# Designing a minibinder against a DUF1659 protein

A lone phenylalanine stood out among the site's aliphatic and polar residues, on a strand beside an alanine-rich helix. It belonged to the target, a DUF1659 domain-containing protein from Dialister sp. CAG:486.

Target sequence: MAIQNKLVDMKLQIRVEDTSTGETKVKNLNFTRIKCAATNDELYAAANAIAALQSRPLSGIRTVATGDLADAG

Starting 90-residue minibinder: QVYPDFDKSEPSFETLKNKIREFAKLNEGSKSAKLKVINLIKLLFKVFPSSDSKKERIKEGEEFLNKMKKENKDFTEKDFEEMEKVLESQ

Computed backbone of the complex, before any changes:
Amino acid sequence: MAIQNKLVDMKLQIRVEDTSTGETKVKNLNFTRIKCAATNDELYAAANAIAALQSRPLSGIRTVATGDLADAG
Amino acid sequence: QVYPDFDKSEPSFETLKNKIREFAKLNEGSKSAKLKVINLIKLLFKVFPSSDSKKERIKEGEEFLNKMKKENKDFTEKDFEEMEKVLESQ
């Protein structure tokens, strides 16, 4: 209760299947400077919307959050 | 099929905005493409801050929407009002 996790950075990672080499490989599209207050629903929807702008099938959506642990005072 | 593919590195927020404009222009006349663009722009306003200042974020968002308005004939005034409402609520 006294110790809080304050988010200070958020990245959205959109994973797509790339078959350009003849094999299926996962490529990551990394978007930084994501609003820390963005909800999981908003991030999931945004990732799907961005993936729809490109031809490679979506294989995963990942968030990377960095938080500072601090006393609530 | 339109392929506004991104760099393999970390795409910038400006790069994404440019790809949206390109996608919208290449797909002028498509109702489904228009709806995808509107949805994506609304989500970008909710998710991607381009500036820590709310005043600057609104200014940048309005500039982006003005470019869309100049470049595309598919969007109605109602479409832009919808996107501006989201922008101002952030």

All structures and binding effects here were computed, and none was tested experimentally. Each trial made replacements in the current lead, the best binder design up to that point, and was compared with it.

Initially, binder F6, P11, L16 and F48 surrounded that phenylalanine, target F31. The binder's second helix laid L40, L43 and V47 along the target helix, and V47 also formed a backbone hydrogen bond with target K35.

## The helical face and its flanking loops

Trial 1 introduced F to S at position 23, V to Q at 47 and Q to E at 90, and as a result much predicted affinity was lost. S23 barely reached target L53, which F23 had covered. Q47 kept the backbone bond to target K35 and hydrogen-bonded to target E42, but gave up packing against target I34 and L43. New polar contacts, including one from E90 to target K35, apparently could not offset the lost hydrophobic packing.

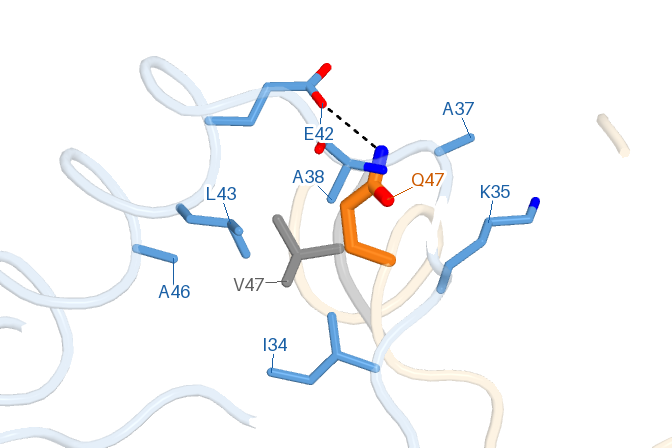
V to Q at position 47 near target I34, K35, E42 and L43, with the old side chain gray, the new one orange and target residues blue. Here and below, any dashes link polar atoms that lie close in one sampled model; only those that persist from model to model count as bonds in the text.

In trial 2, the predicted consequence of K to H at position 46 was preserved binding. The lysine had only grazed target K35 and E42. The histidine variant added a hydrogen bond to target K35 involving backbone, without evident benefit, and was not kept.

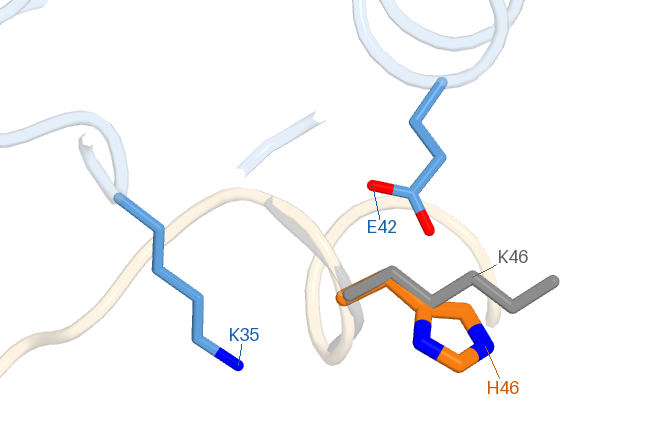
K to H at position 46, beside target K35 and E42.

Trial 3 made L to M at position 43: a worse binder, by prediction. Both side chains rested on target A45 and A46, while elsewhere binder L16 lost target F31 and S9 gained a backbone bond to target N30. Branched leucine may have fitted the shallow alanine surface better than flexible methionine.

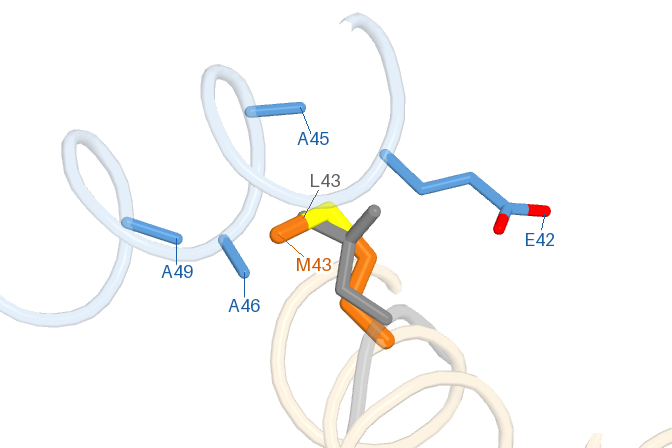
L to M at position 43, facing target A45 and A46.

Trial 4 combined F to M at position 6, E to R at 10 and L to P at 40, and predicted binding strength seemed far below the current lead's. No reliable bound arrangement emerged. F6 had packed against target L29 and F31, and L40 against target A49, I50 and L53, whereas E10 was peripheral. Proline disrupts helices, making position 40 a plausible but unproven cause.

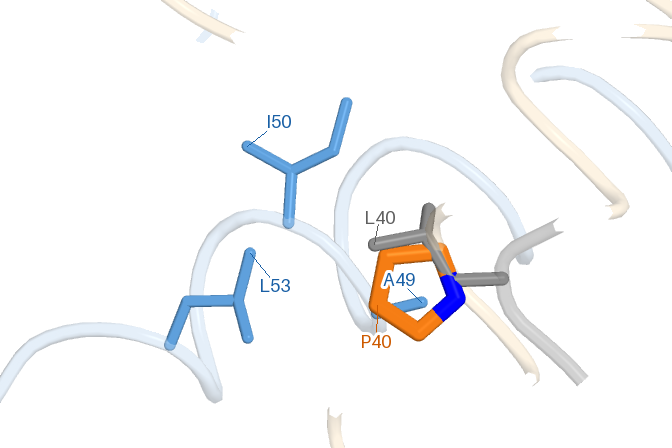
L to P at position 40, with target A49, I50 and L53.

For trial 5, there was reason to expect that P to M at position 4, F to V at 6 and N to I at 39 made binding neither stronger nor weaker. M4 gained packing and a backbone hydrogen bond with target L53. V6 retained target L29 and reached Q54 but lost F31, and position 39 still only brushed target A49. Gains and losses may have cancelled, and the starting design remained the current lead.

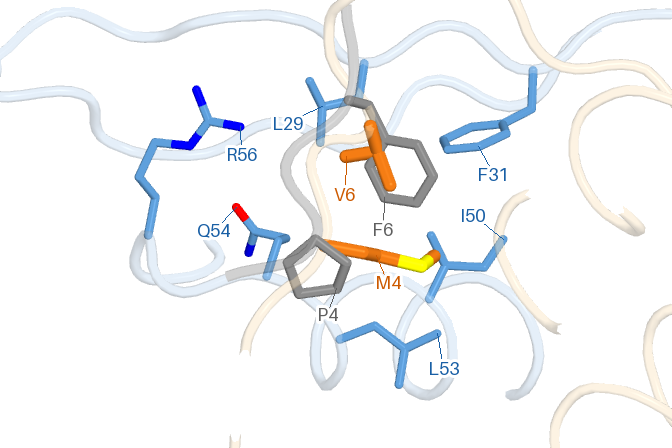
F to V at position 6 and P to M at 4, near target L29, F31, L53 and Q54.

Trial 6 brought P to D at position 11, L to S at 43 and V to K at 47, with a large loss of predicted affinity as the result. The model could not place this binder confidently. P11 had contacted target N30 and F31, binder L43 the target alanines, and V47 target I34, E42 and L43. Making all three polar probably stripped away too much hydrophobic surface.

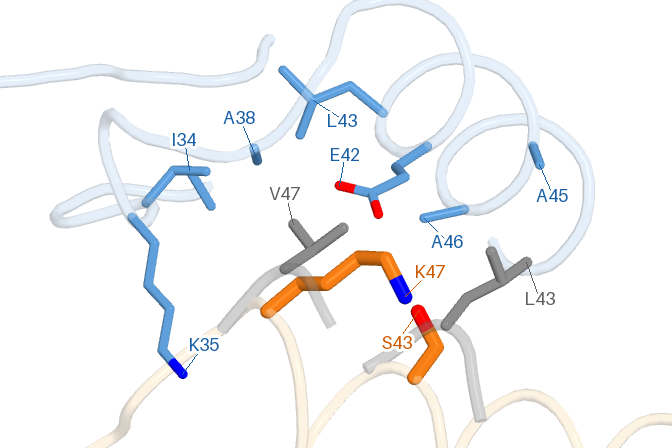
V to K at position 47 and L to S at 43, near target I34, L43, A45 and A46.

## Around the target's strand and adjoining loop

The computed consequence of E to H at position 10, in trial 7, was essentially unchanged binding. E10 had skimmed target N30 and T32, and H10 made no lasting contact. This edge position seemed to contribute little, and the replacement was dropped.

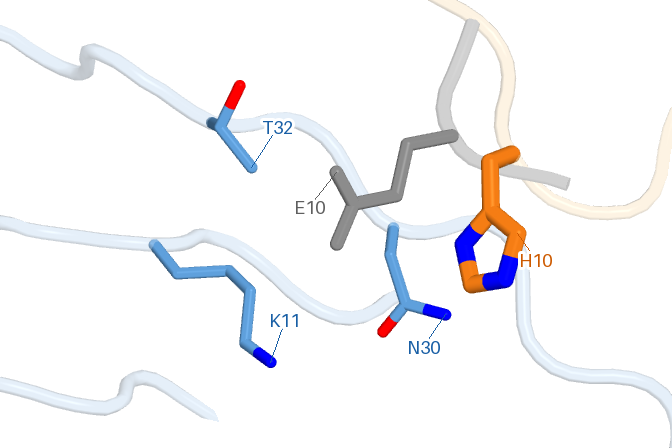
E to H at position 10, with target K11, N30 and T32.

Trial 8 made F to Y at position 13: a better binder in the prediction. F13, in the first helix, had no stable target contact, while Y13 lightly touched target R33. Binder P49 also gained packing against target R33, and F6 against target Q54. The added hydroxyl may have suited this polar rim, though so faint a contact explained little. This variant became the current lead.

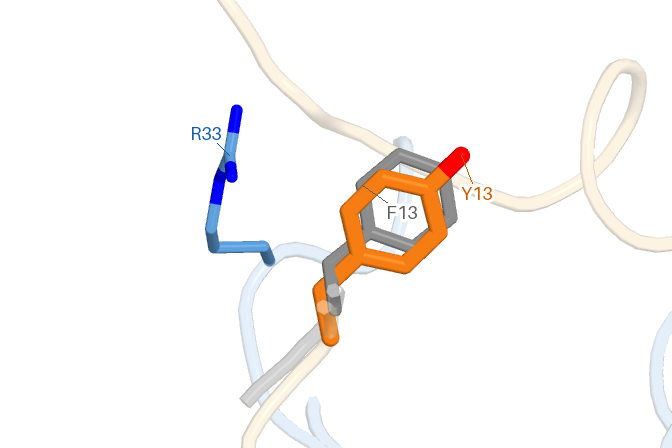
F to Y at position 13, near target R33.

In trial 9, with P to V at position 4, F to M at 48 and E to L at 84, predicted binding strength seemed higher than the current lead's. V4 packed against target L53 and formed a backbone bond with it, plausibly because valine has the amide hydrogen that proline lacks. M48 surrendered most of F48's packing on target F31 and I34, and position 84 stayed off the interface. No replacement could be credited alone, and all three were carried forward.

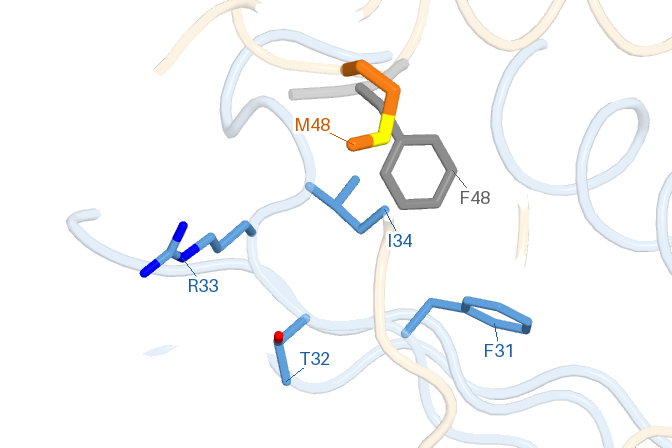
F to M at position 48, beside target F31 and I34.

## The two ends of the target helix

Trial 10 paired V to F at position 4 with V to K at 47 and K to S at 55, and there was reason to expect much weaker binding. No trustworthy complex was obtained. V4 had held target L53, and V47 had nestled among target A38, E42, L43 and A46, while binder K55 had no steady contact. A charged lysine in that largely nonpolar niche was a likely problem.

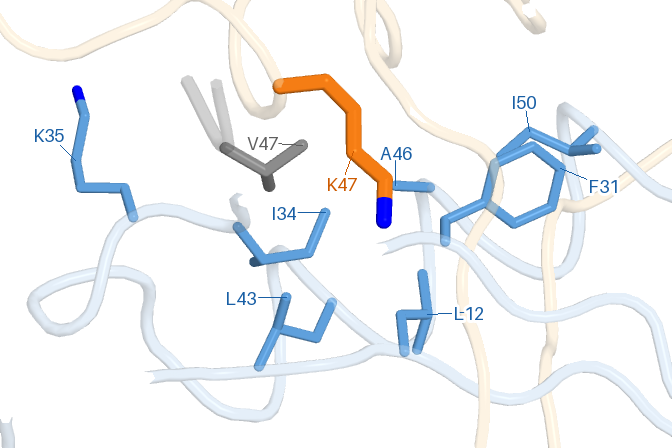
V to K at position 47, laid onto the earlier design's pose, near target I34, K35, L43 and A46.

As a result of V to P at position 4, E to D at 71 and L to E at 84, trial 11 lost predicted affinity. Restoring proline removed the packing and backbone bond with target L53, and binder V47 slipped off target L43 and A46. Positions 71 and 84 had no steady target contact before or after. This pointed toward position 4, although effects on the binder's fold remained possible.

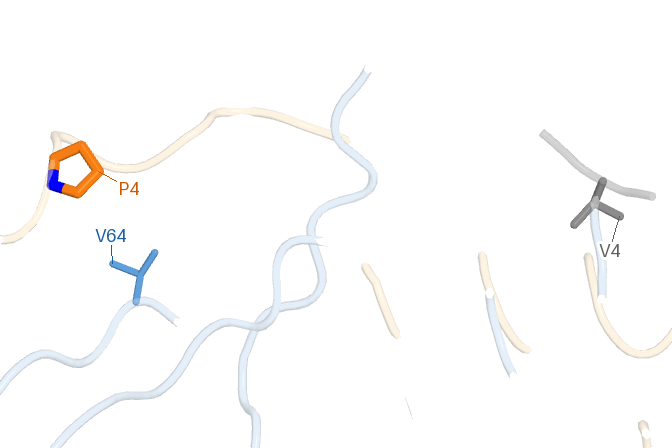
V to P at position 4, with the old binder laid onto the new pose and target V64 drawn.

For trial 12, with V to Y at position 47, S to E at 50 and Q to W at 90, the predicted consequence was severely weakened binding. The model found no convincing placement. Tyrosine may have crowded the valine's niche, but S50 and Q90, which had grazed target K35 and R33 respectively, changed too.

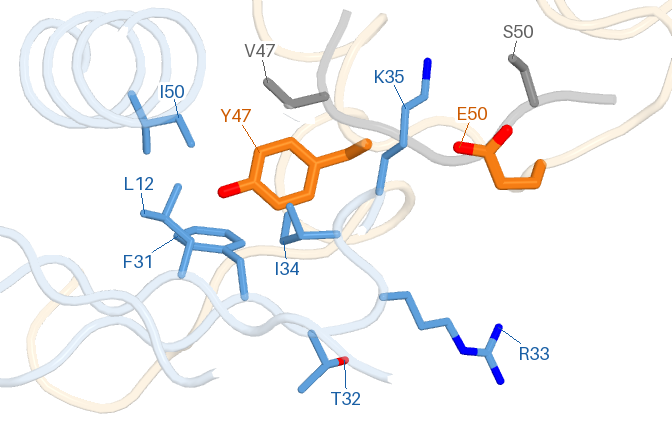
V to Y at position 47 and S to E at 50, laid onto the earlier design's pose, near target R33, I34 and K35.

Trial 13 made Y to F at position 3, E to T at 10 and V to K at 47: a far worse binder, as modelled, with no dependable bound structure. Y3 had lain against target L53, Q54 and S55, and E10 against target N30. Every variant carrying K47 had now fared this way despite different accompanying replacements, strengthening the case against that lysine.

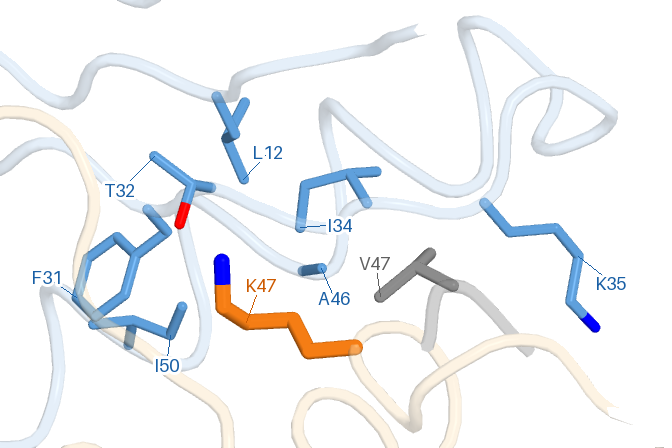
V to K at position 47, laid onto the earlier design's pose, with target F31, I34, K35 and A46.

With Y to V at position 3, F to W at 6 and K to D at 46, binding strength in trial 14 was predicted to fall far below the current lead's. V3 lost target S55. W6 still packed against target L29, F31 and I50 but lost the hydrogen bond to target R56, and binder S9 and E10 let go of target N30. D46 put a negative charge near target E42. Both repulsion and a displaced binder loop could have contributed.

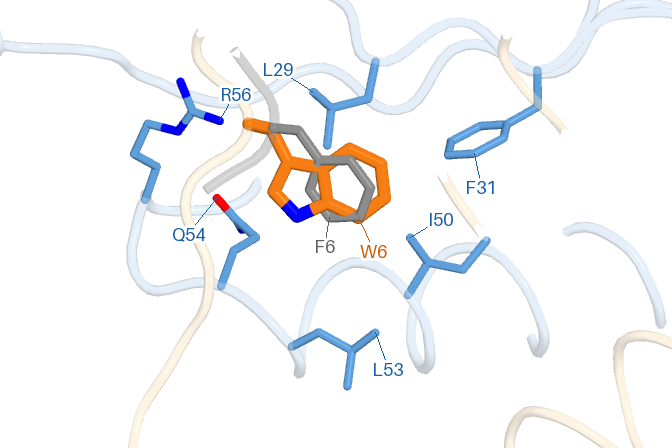
F to W at position 6, among target L29, F31, I50, Q54 and R56.

## The end of the binder's second helix

Trial 15 gave reason to expect that S to E at position 50 alone made binding much weaker. No credible complex was modelled, although S50 had only brushed target K35, whose positive charge might have welcomed glutamate. The contacts did not explain this, but the loop may have needed a small residue. This replacement could also have accounted for trial 12 without any help from Y47.

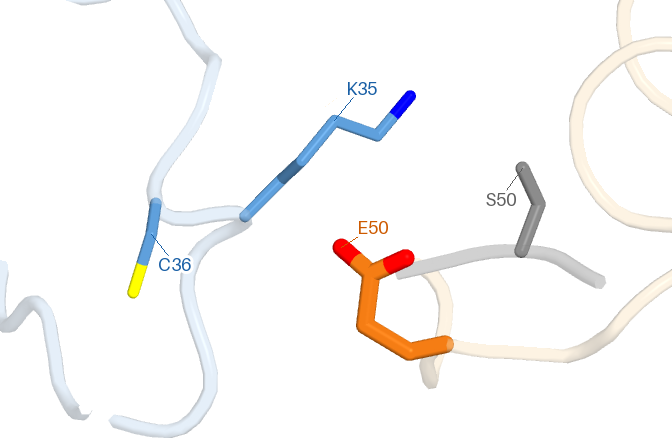
S to E at position 50, laid onto the earlier design's pose, beside target K35 and C36.

As a result of L to I at position 44, trial 16 gained predicted affinity. Neither side chain made steady contact with the target. However, binder F45 gained a hydrogen bond to target K35 and S50 formed hydrogen bonds with target R33, all involving backbone, while V47 lost target A46. Isoleucine may have adjusted the binder's internal packing and repositioned the following loop. The replacement was kept.

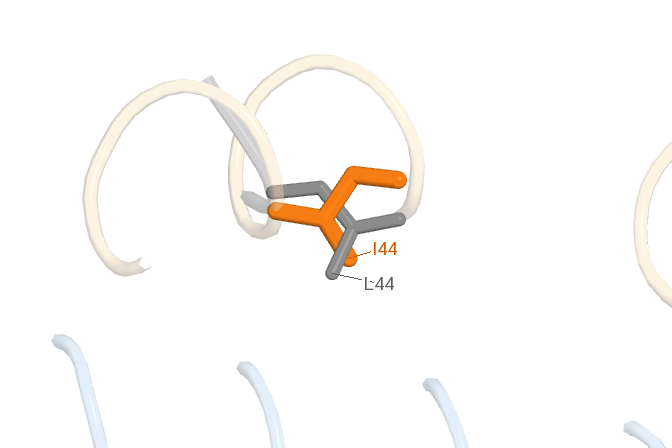
L to I at position 44, with no target residue close enough to be drawn.

## What this target wants from a binder

The trial 16 design was the best overall, predicted to bind far better than the start and with a confidently modelled interface. It carried V4, Y13, I44, M48 and L84.

Final sequence: QVYVDFDKSEPSYETLKNKIREFAKLNEGSKSAKLKVINLIKLIFKVMPSSDSKKERIKEGEEFLNKMKKENKDFTEKDFEEMLKVLESQ

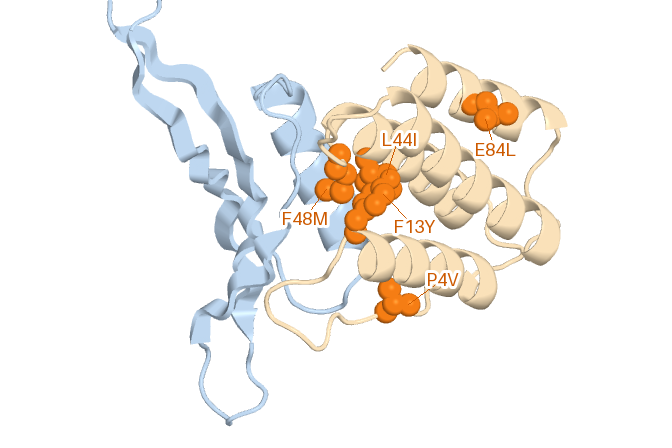
The whole final complex, with the target pale blue, the binder pale orange and side chains that differ from the start as orange spheres.

The predictions favored a continuous hydrophobic face: binder F6, P11 and L16 around target F31, F23 and L40 against target L53, leucine at 43 over target A45 and A46, and compact V47 beside target A38 and L43. Hydrogen bonds involving backbone lined its edges, from binder V4 to target L53, S9 to target N30, V47 to target K35 and S50 to target R33. Tyrosine at 13 and isoleucine at 44 each improved predicted binding despite little or no direct contact.

The clearest replacements to avoid, each tested alone, were glutamate at binder position 50 and, less severely, methionine at 43. Combined replacements also argued, less directly, against lysine or glutamine at 47, proline at 4 or 40, serine at 23, and an acidic residue at 46 facing target E42.